Nanobody variants against a RelE/ParE family toxin

The target is a type II toxin-antitoxin system RelE/ParE family toxin from Maribellus: MKLYVLKIHPFAESELMDARKWYNFQKENLGDEFIREVEAKLKQIISNPHRFRKIRSDVRVAVLKRFPFSVVFSIAESHVEIYSFFHHSRNPKIWKRRTK

The starting nanobody, numbered sequentially along its chain, is: QVQLVESGGGLVQAGGSLRLSCAASGSSISRYNMGWYRQAPGKQREVVATSLNIGMTFYADSVKGRFTISRDNDKNTVDLQMNNLKPEDTADYYCRADSVSRRDFNAAYWGQGTQVTVSS

This is the structural model for those sequences.
């Protein structure tokens, strides 16, 4: 079974680190819980990325359970490209310009 | 730009262990997602383990529980501890760095590789 390599857009990395900091500021260890759920979702994605619903052309979404975030990604030949760790209250154009 | 040099490969009996090391120079590995890949003769190159600069690690199913990737930002190294080796682990092993920078997001760097042979 093929394992996909993650390729994380720099803006997506910033979104992840900012969210971790924000949750840790709200409550001790909450940011770490957020990161653990993101890690679990990423493992699901790289194992079977085609299971996740397309929202346009080649862009797919995986929704977190406990946090109002989604992983926005596409599938390439042997890697998964992560465009955003998207907070549901934000404007989706934030990641759309990354997908070109 | 980062330069990568692998070491630690060799011949080992099945059930044995090896530790591969990837020494980076020219840039800090903290600016990269790092990975170990392997290629057996006649096979496509495959990812073995990945260490993201944000601290997450991922493993191919074939090596889970046996291999451990670790990075040391202070020594600027990424290691692959390989335990309970099997003949099917025989391959050339390569270190790869993928830039997380906006300016060179698509830039990837490879080492020259180190050969691992596992005999039965």
């Amino acid at each position: 079974m093929k394992l996909y390599v993650l390729k994380i857009h720099p803006f997506a990395e910033s979104e992840l680190m900012d969210a971790r900091k924000w949750y840790n500021f709200q409550k001790e260890n909450l940011g770490d819980e957020f990161i653990r759920e993101v890690e679990a979702k990423l493992k699901q994605i790289i194992s079977n990325p085609h299971r996740f619903r397309k929202i346009r052309s080649d862009v797919r979404v995986a929704v977190l359970k406990r946090f109002p975030f989604s992983v926005v990604f596409s599938i390439a030949e042997s890697h998964v490209e992560i465009y955003s760790f998207f907070h549901h209250s934000r404007n989706p154009k934030i990641w759309k310009r990354r997908t070109k | 730009q980062v330069q990568l040099v692998e070491s630690g490969g060799g011949l080992v009996q099945a059930g044995g262990s090896l530790r591969l090391s990837c020494a980076a120079s020219g840039s800090s590995i903290s600016r990269y997602n790092m990975g170990w890949y392997r290629q057996a003769p006649g096979k496509q190159r495959e990812v073995v383990a990945t260490s993201l600069n944000i601290g997450m690690t991922f493993y191919a199913d074939s090596v889970k529980g046996r291999f451990t990737i670790s990075r040391d930002n202070d020594k600027n190294t990424v290691d692959l501890q390989m335990n309970n080796l099997k003949p099917e682990d025989t391959a050339d092993y390569y270190c790869r760095a993928d830039s997380v920078s906006r300016r060179d997001f698509n830039a990837a760097y490879w080492g020259q590789g180190t050969q691992v042979t596992v005999s039965s």

All structures and binding effects here are computational predictions, with no experimental measurements behind them.

Variant 1. I54L/T57I, both in CDR2, is predicted to weaken binding. In the starting nanobody, I54 rests against target helix residues E13, L16 and M17, while T57 only grazes target E39 and K43. The variant has no reliable pose. Leucine branches differently and may fit the helix less well, but either swap could be responsible.

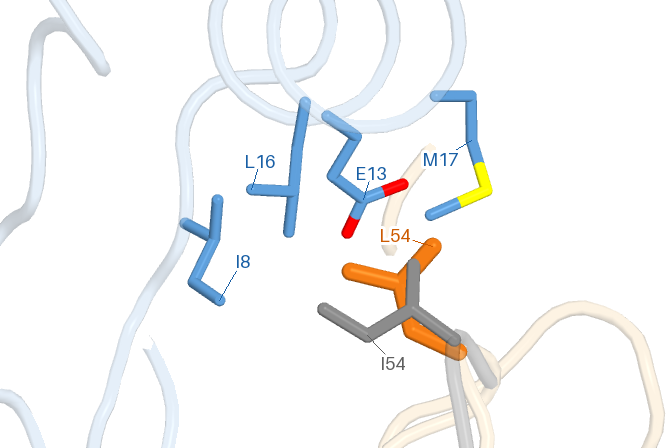
I54L beside target I8, E13, L16 and M17, with the old side chain gray, the new one orange and the target's residues blue. Each close-up shows one of several predicted models, with close polar atoms joined by dashes; a bond that most other predictions lack is treated as absent in the text.

Variant 2. F58E, in CDR2, scores far below the parent sequence. The phenylalanine lies against target L6, L42, K43 and I46, a largely hydrophobic patch between a strand and a helix. The model cannot place the variant with confidence, probably because a carboxylate is costly to bury there, even near a lysine.

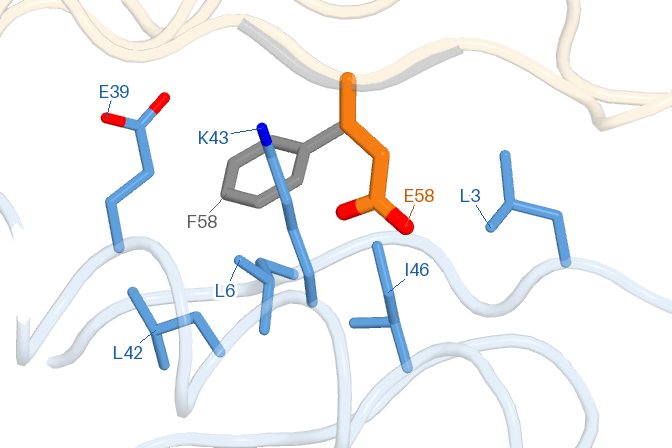
F58E laid onto the parent's pose, with target L3, L6, E39, L42, K43 and I46.

Variant 3. F58E/S101K also ranks much lower and yields no dependable complex. S101, in CDR3, only brushes target P10. Replacing it with lysine does not make up for losing the ring at 58, which alone is enough for a large drop.

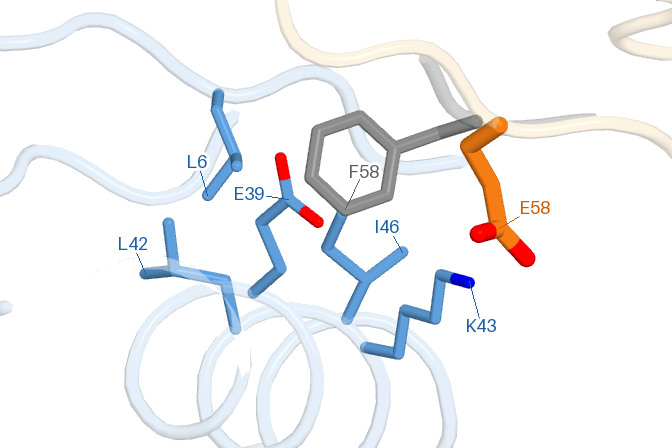
F58E among target L6, E39, L42, K43 and I46.

Variant 4. F58I is far less likely to bind, by the model. Isoleucine keeps the position hydrophobic, yet no convincing pose emerges. The patch around target L6, L42 and I46 seems to need the reach or flat face of phenylalanine as well as its nonpolar character.

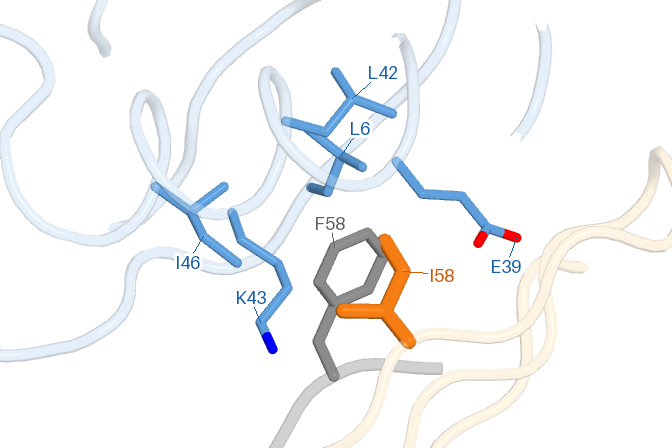
F58I with target L6, E39, L42, K43 and I46.

Variant 5. T57F comes out about level in the prediction, and the parent sequence is kept. Like threonine, the phenylalanine makes only glancing contact with target E39 and K43. The extra bulk apparently finds little to rest on.

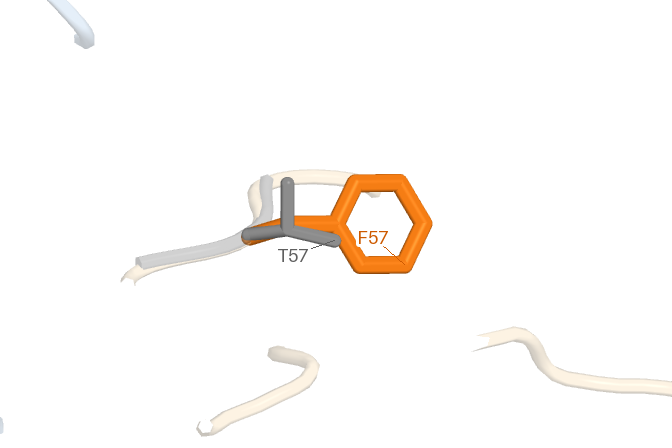
T57F, with no target residue near enough to be drawn.

Variant 6. F58P/V100W falls far behind in the prediction, with no trustworthy pose. Proline removes the ring from the target's L6/L42/I46 patch and constrains the backbone. Tryptophan adds bulk in CDR3, where V100 sits against target E13. The other swaps at 58 suggest that proline could be enough to explain the loss.

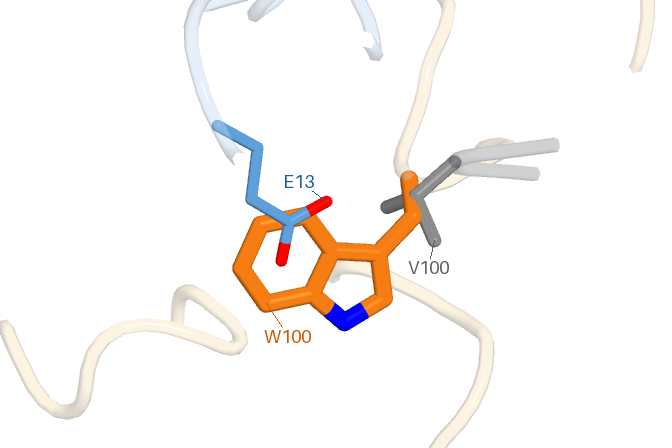
V100W laid onto the parent's pose, next to target E13.

Variant 7. Y59V/F105K is predicted to weaken binding greatly, and its placement is uncertain. Y59, in CDR2, hardly reaches target L3, whereas F105, in CDR3, lies along target K7, I8, H9 and P10. Trading that ring for a positive charge near target K7 is the likelier cause, though the swaps are not separated.

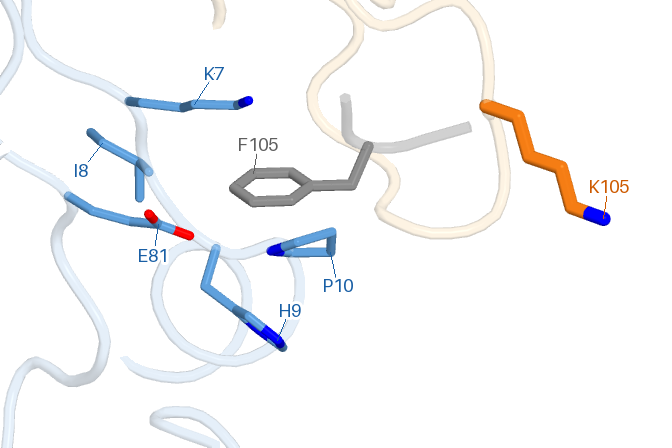
F105K laid onto the parent's pose, with target K7, I8, H9, P10 and E81.

Variant 8. V100F/S101M scores well below the parent sequence. The original small CDR3 side chains meet target E13 and, faintly, P10. Two larger hydrophobic ones may crowd the start of that helix, but the model offers no firm pose to confirm this.

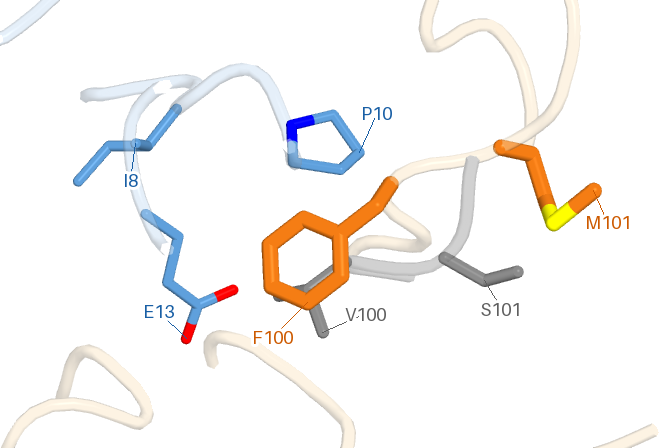
V100F/S101M laid onto the parent's pose, with target I8, P10 and E13.

Variant 9. V100I leaves predicted binding essentially unchanged and is not carried forward. Valine presses on target E13, while isoleucine only skims P10 and E13. One more carbon is tolerated but adds no useful packing.

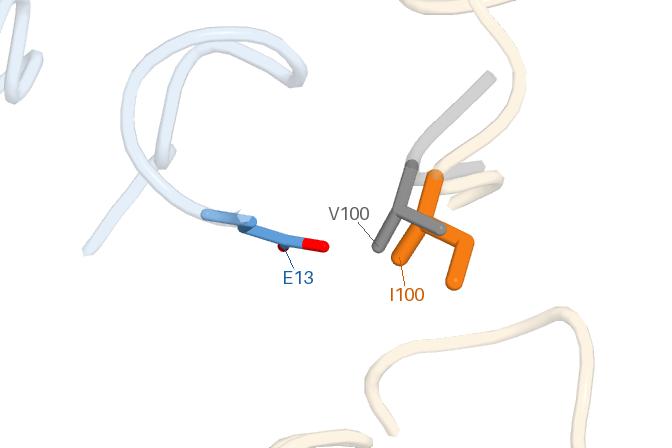
V100I beside target E13.

Variant 10. N33D/N106D ranks far lower, without a credible pose. N33, in CDR1, has no consistent target contact, and N106, in CDR3, hydrogen-bonds to target K7. Aspartate could in principle pair with that lysine, so the contacts do not readily explain the loss. Adding two negative charges may disturb the loops.

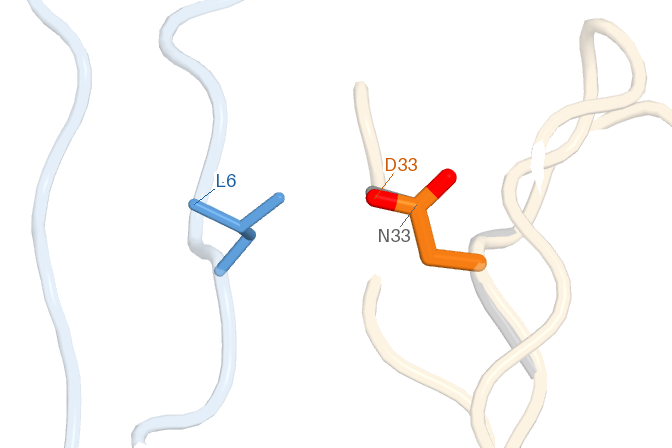
N33D laid onto the parent's pose, with target L6.

Variant 11. V100T/F105W is predicted to strengthen binding and becomes the parent sequence. Threonine keeps valine's contact with target E13 and is more polar. Tryptophan covers target K7 through P10 as phenylalanine does, and it also reaches E81 and hydrogen-bonds to the backbone of I8. These additions could explain the gain, but neither swap is tested alone.

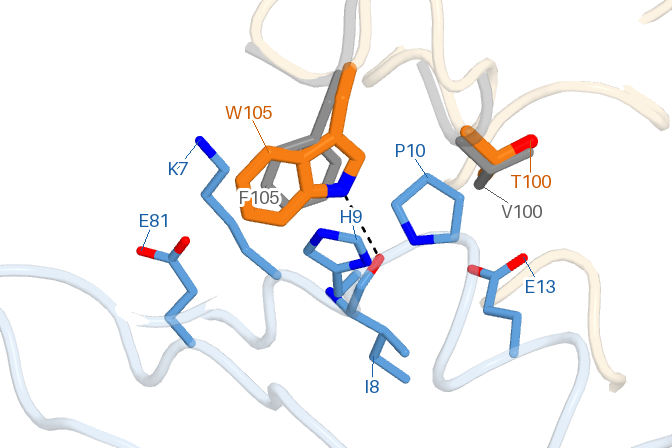
V100T/F105W with target K7, I8, H9, P10, E13 and E81.

Variant 12. W105N/N106F is much less likely to bind, by the model, and no pose is well supported. It removes both the indole lying along target K7 through P10 and the asparagine that hydrogen-bonds to K7. A ring at 106 apparently cannot make up for those losses.

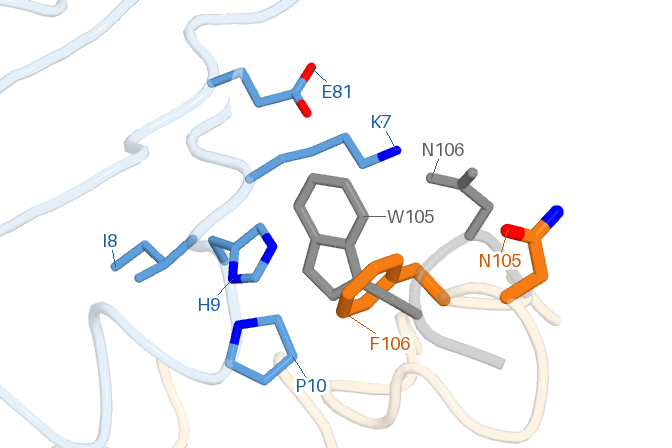
W105N/N106F laid onto the parent's pose, with target K7, I8, H9, P10 and E81.

Variant 13. N53Y/M56R, both in CDR2, comes out far behind in the prediction. In the parent sequence, N53 now only grazes target E13, having hydrogen-bonded to it at the start, and M56 nestles against target V38, E39 and L42. Arginine may suit that partly hydrophobic surface poorly, or tyrosine may be too large. The pose is too uncertain to say which.

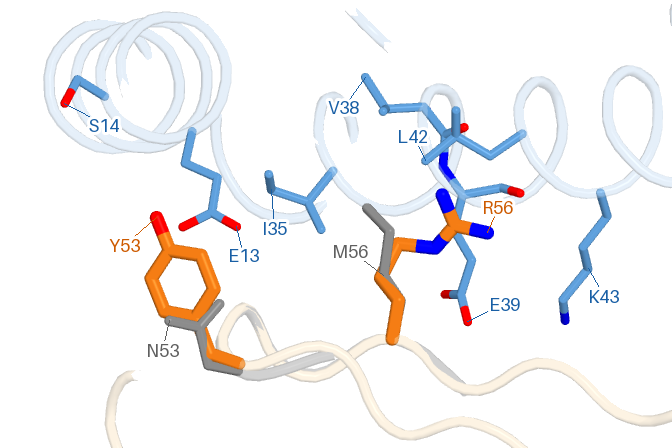
N53Y/M56R laid onto the parent's pose, with target E13, S14, I35, V38, E39, L42 and K43.

Variant 14. F58L scores below the parent sequence. Leucine keeps only light contact with target L6 and E39, in place of the ring's packing against L6, L42, K43 and I46. Framework V47 loses target V5, and N106 loses its hydrogen bond to target K7. Binder K64 and R96 also approach the like charges of target K43 and K7, respectively. The smaller side chain seems to let the whole interface shift.

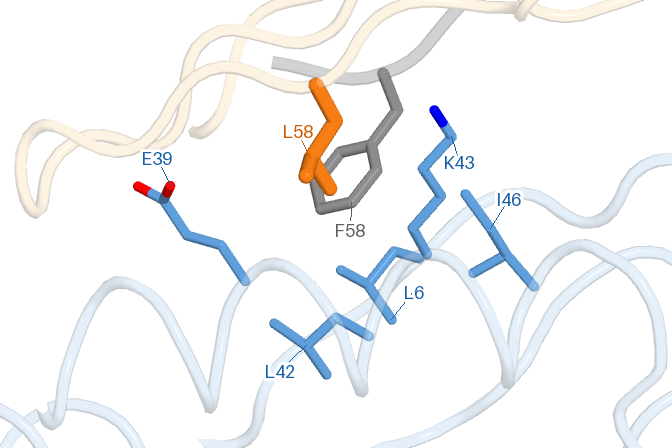
F58L near target L6, E39, L42, K43 and I46.

Variant 15. F58Y ranks far lower, and the model settles on no pose. Tyrosine adds only a hydroxyl to the ring that lies against target L6, L42, K43 and I46. The site probably lacks room or a hydrogen-bond partner for it, so being aromatic is not enough.

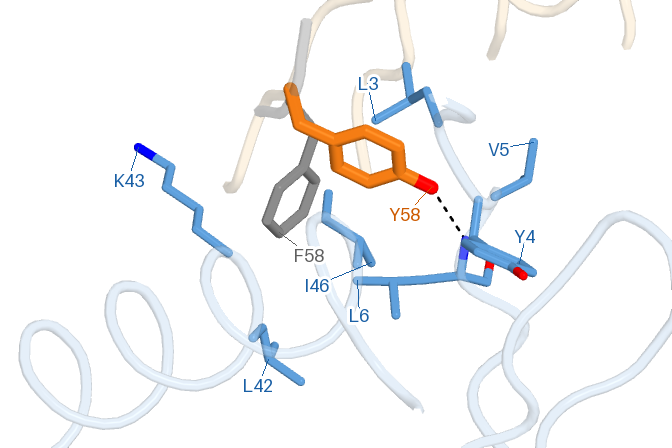
F58Y with target L3, Y4, V5, L6, L42, K43 and I46.

Variant 16. N53H comes out ahead in the prediction and is carried forward. Where asparagine scarcely meets target E13, histidine both hydrogen-bonds to it and packs against it. An imidazole can donate to a carboxylate while covering the glutamate's carbon chain. This apparently outweighs the lost packing of T100 on target E13 and of W105 on target E81.

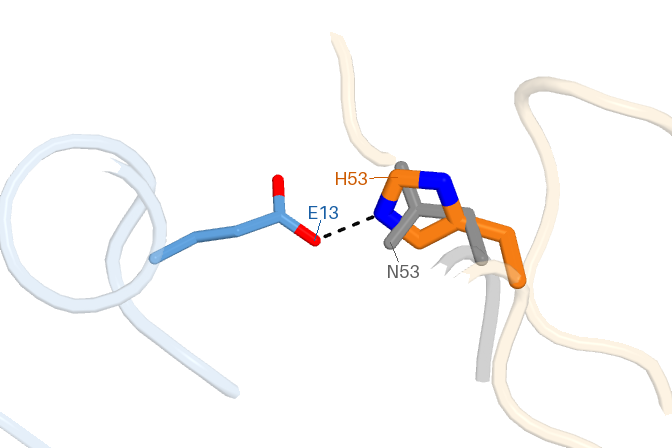
N53H beside target E13.

Variant 17. L52W, in CDR2, is predicted to weaken binding sharply. Leucine only brushes target L6 and I8, whereas tryptophan packs against both and against L42, and binder N33 gains a hydrogen bond to target E13. However, V47 loses target V5 and M56 loses target L42. The indole may act as a wedge, gaining contacts at the expense of the surrounding fit.

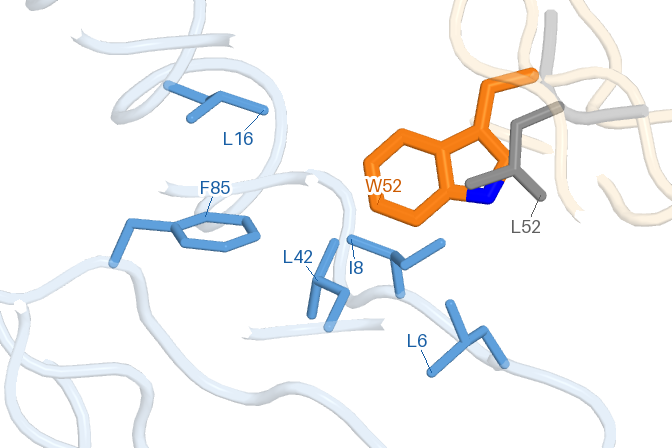
L52W among target L6, I8, L16, L42 and F85.

Variant 18. F58I/T100K scores far below the parent sequence and cannot be placed reliably. T100 now makes only slight contact with target P10 and E13. Any attraction between lysine and E13 fails to offset the loss of the ring at 58, where isoleucine alone already fares badly in variant 4.

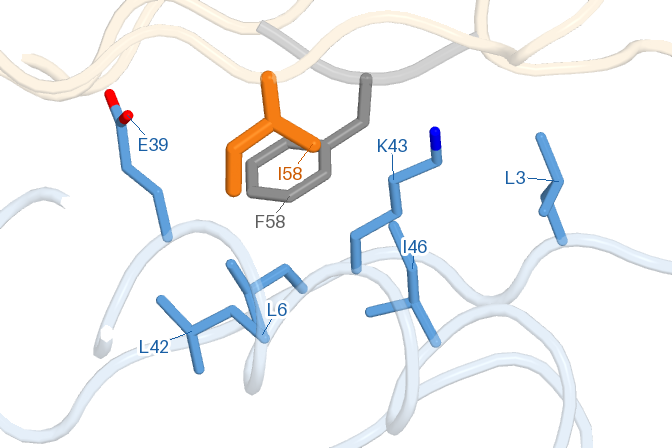
F58I with target L3, L6, E39, L42, K43 and I46.

Variant 19. S99G/W105F, both in CDR3, is more likely to bind, by the model, and is adopted. The restored phenylalanine covers target K7 through P10 just as tryptophan does, and neither residue at 99 contacts the target consistently. The contacts leave the gain unexplained. Glycine may let the loop settle more easily, but the swaps are not separated.

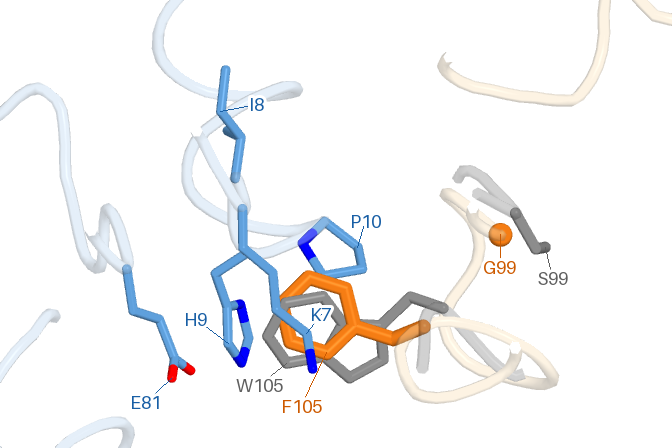
S99G/W105F with target K7, I8, H9, P10 and E81.

The best design is variant 19, which differs from the start by N53H/S99G/V100T, ranks far higher and has a confidently predicted interface: QVQLVESGGGLVQAGGSLRLSCAASGSSISRYNMGWYRQAPGKQREVVATSLHIGMTFYADSVKGRFTISRDNDKNTVDLQMNNLKPEDTADYYCRADGTSRRDFNAAYWGQGTQVTVSS

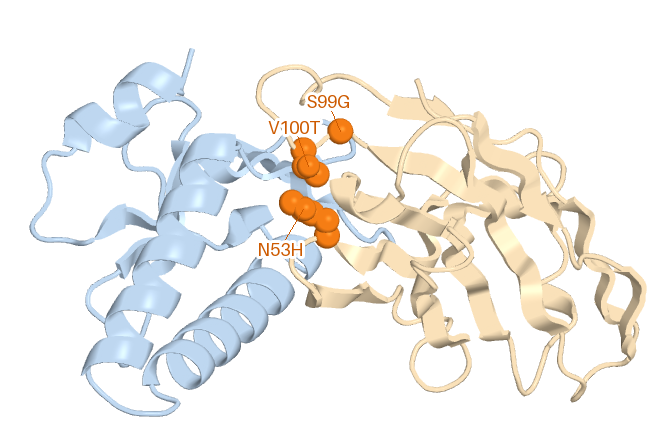
The final complex, with the target pale blue, the binder pale orange and the side chains that differ from the start as orange spheres.

Against this target, the predictions favor two aromatic anchors. Binder position 58 needs phenylalanine against target L6, L42, K43 and I46, and both aliphatic replacements and tyrosine fall short. Position 105 takes phenylalanine or tryptophan along target K7 through P10. Histidine at 53 suits target E13 and is the only gain traced to a single swap.

Around these, the favored design keeps hydrophobic I54 on target E13 and M17, M56 on target E39 and L42, and V47 on target L3 and V5. R102 lies on target P10 and F11, and N106 hydrogen-bonds to target K7. It has small residues at 99 and 100.

The predictions argue against any swap tried at 58 and against tryptophan at 52. Less certainly, since the evidence comes from paired swaps, they also disfavor charged or small polar residues at 105, arginine at 56 and large rings at 100.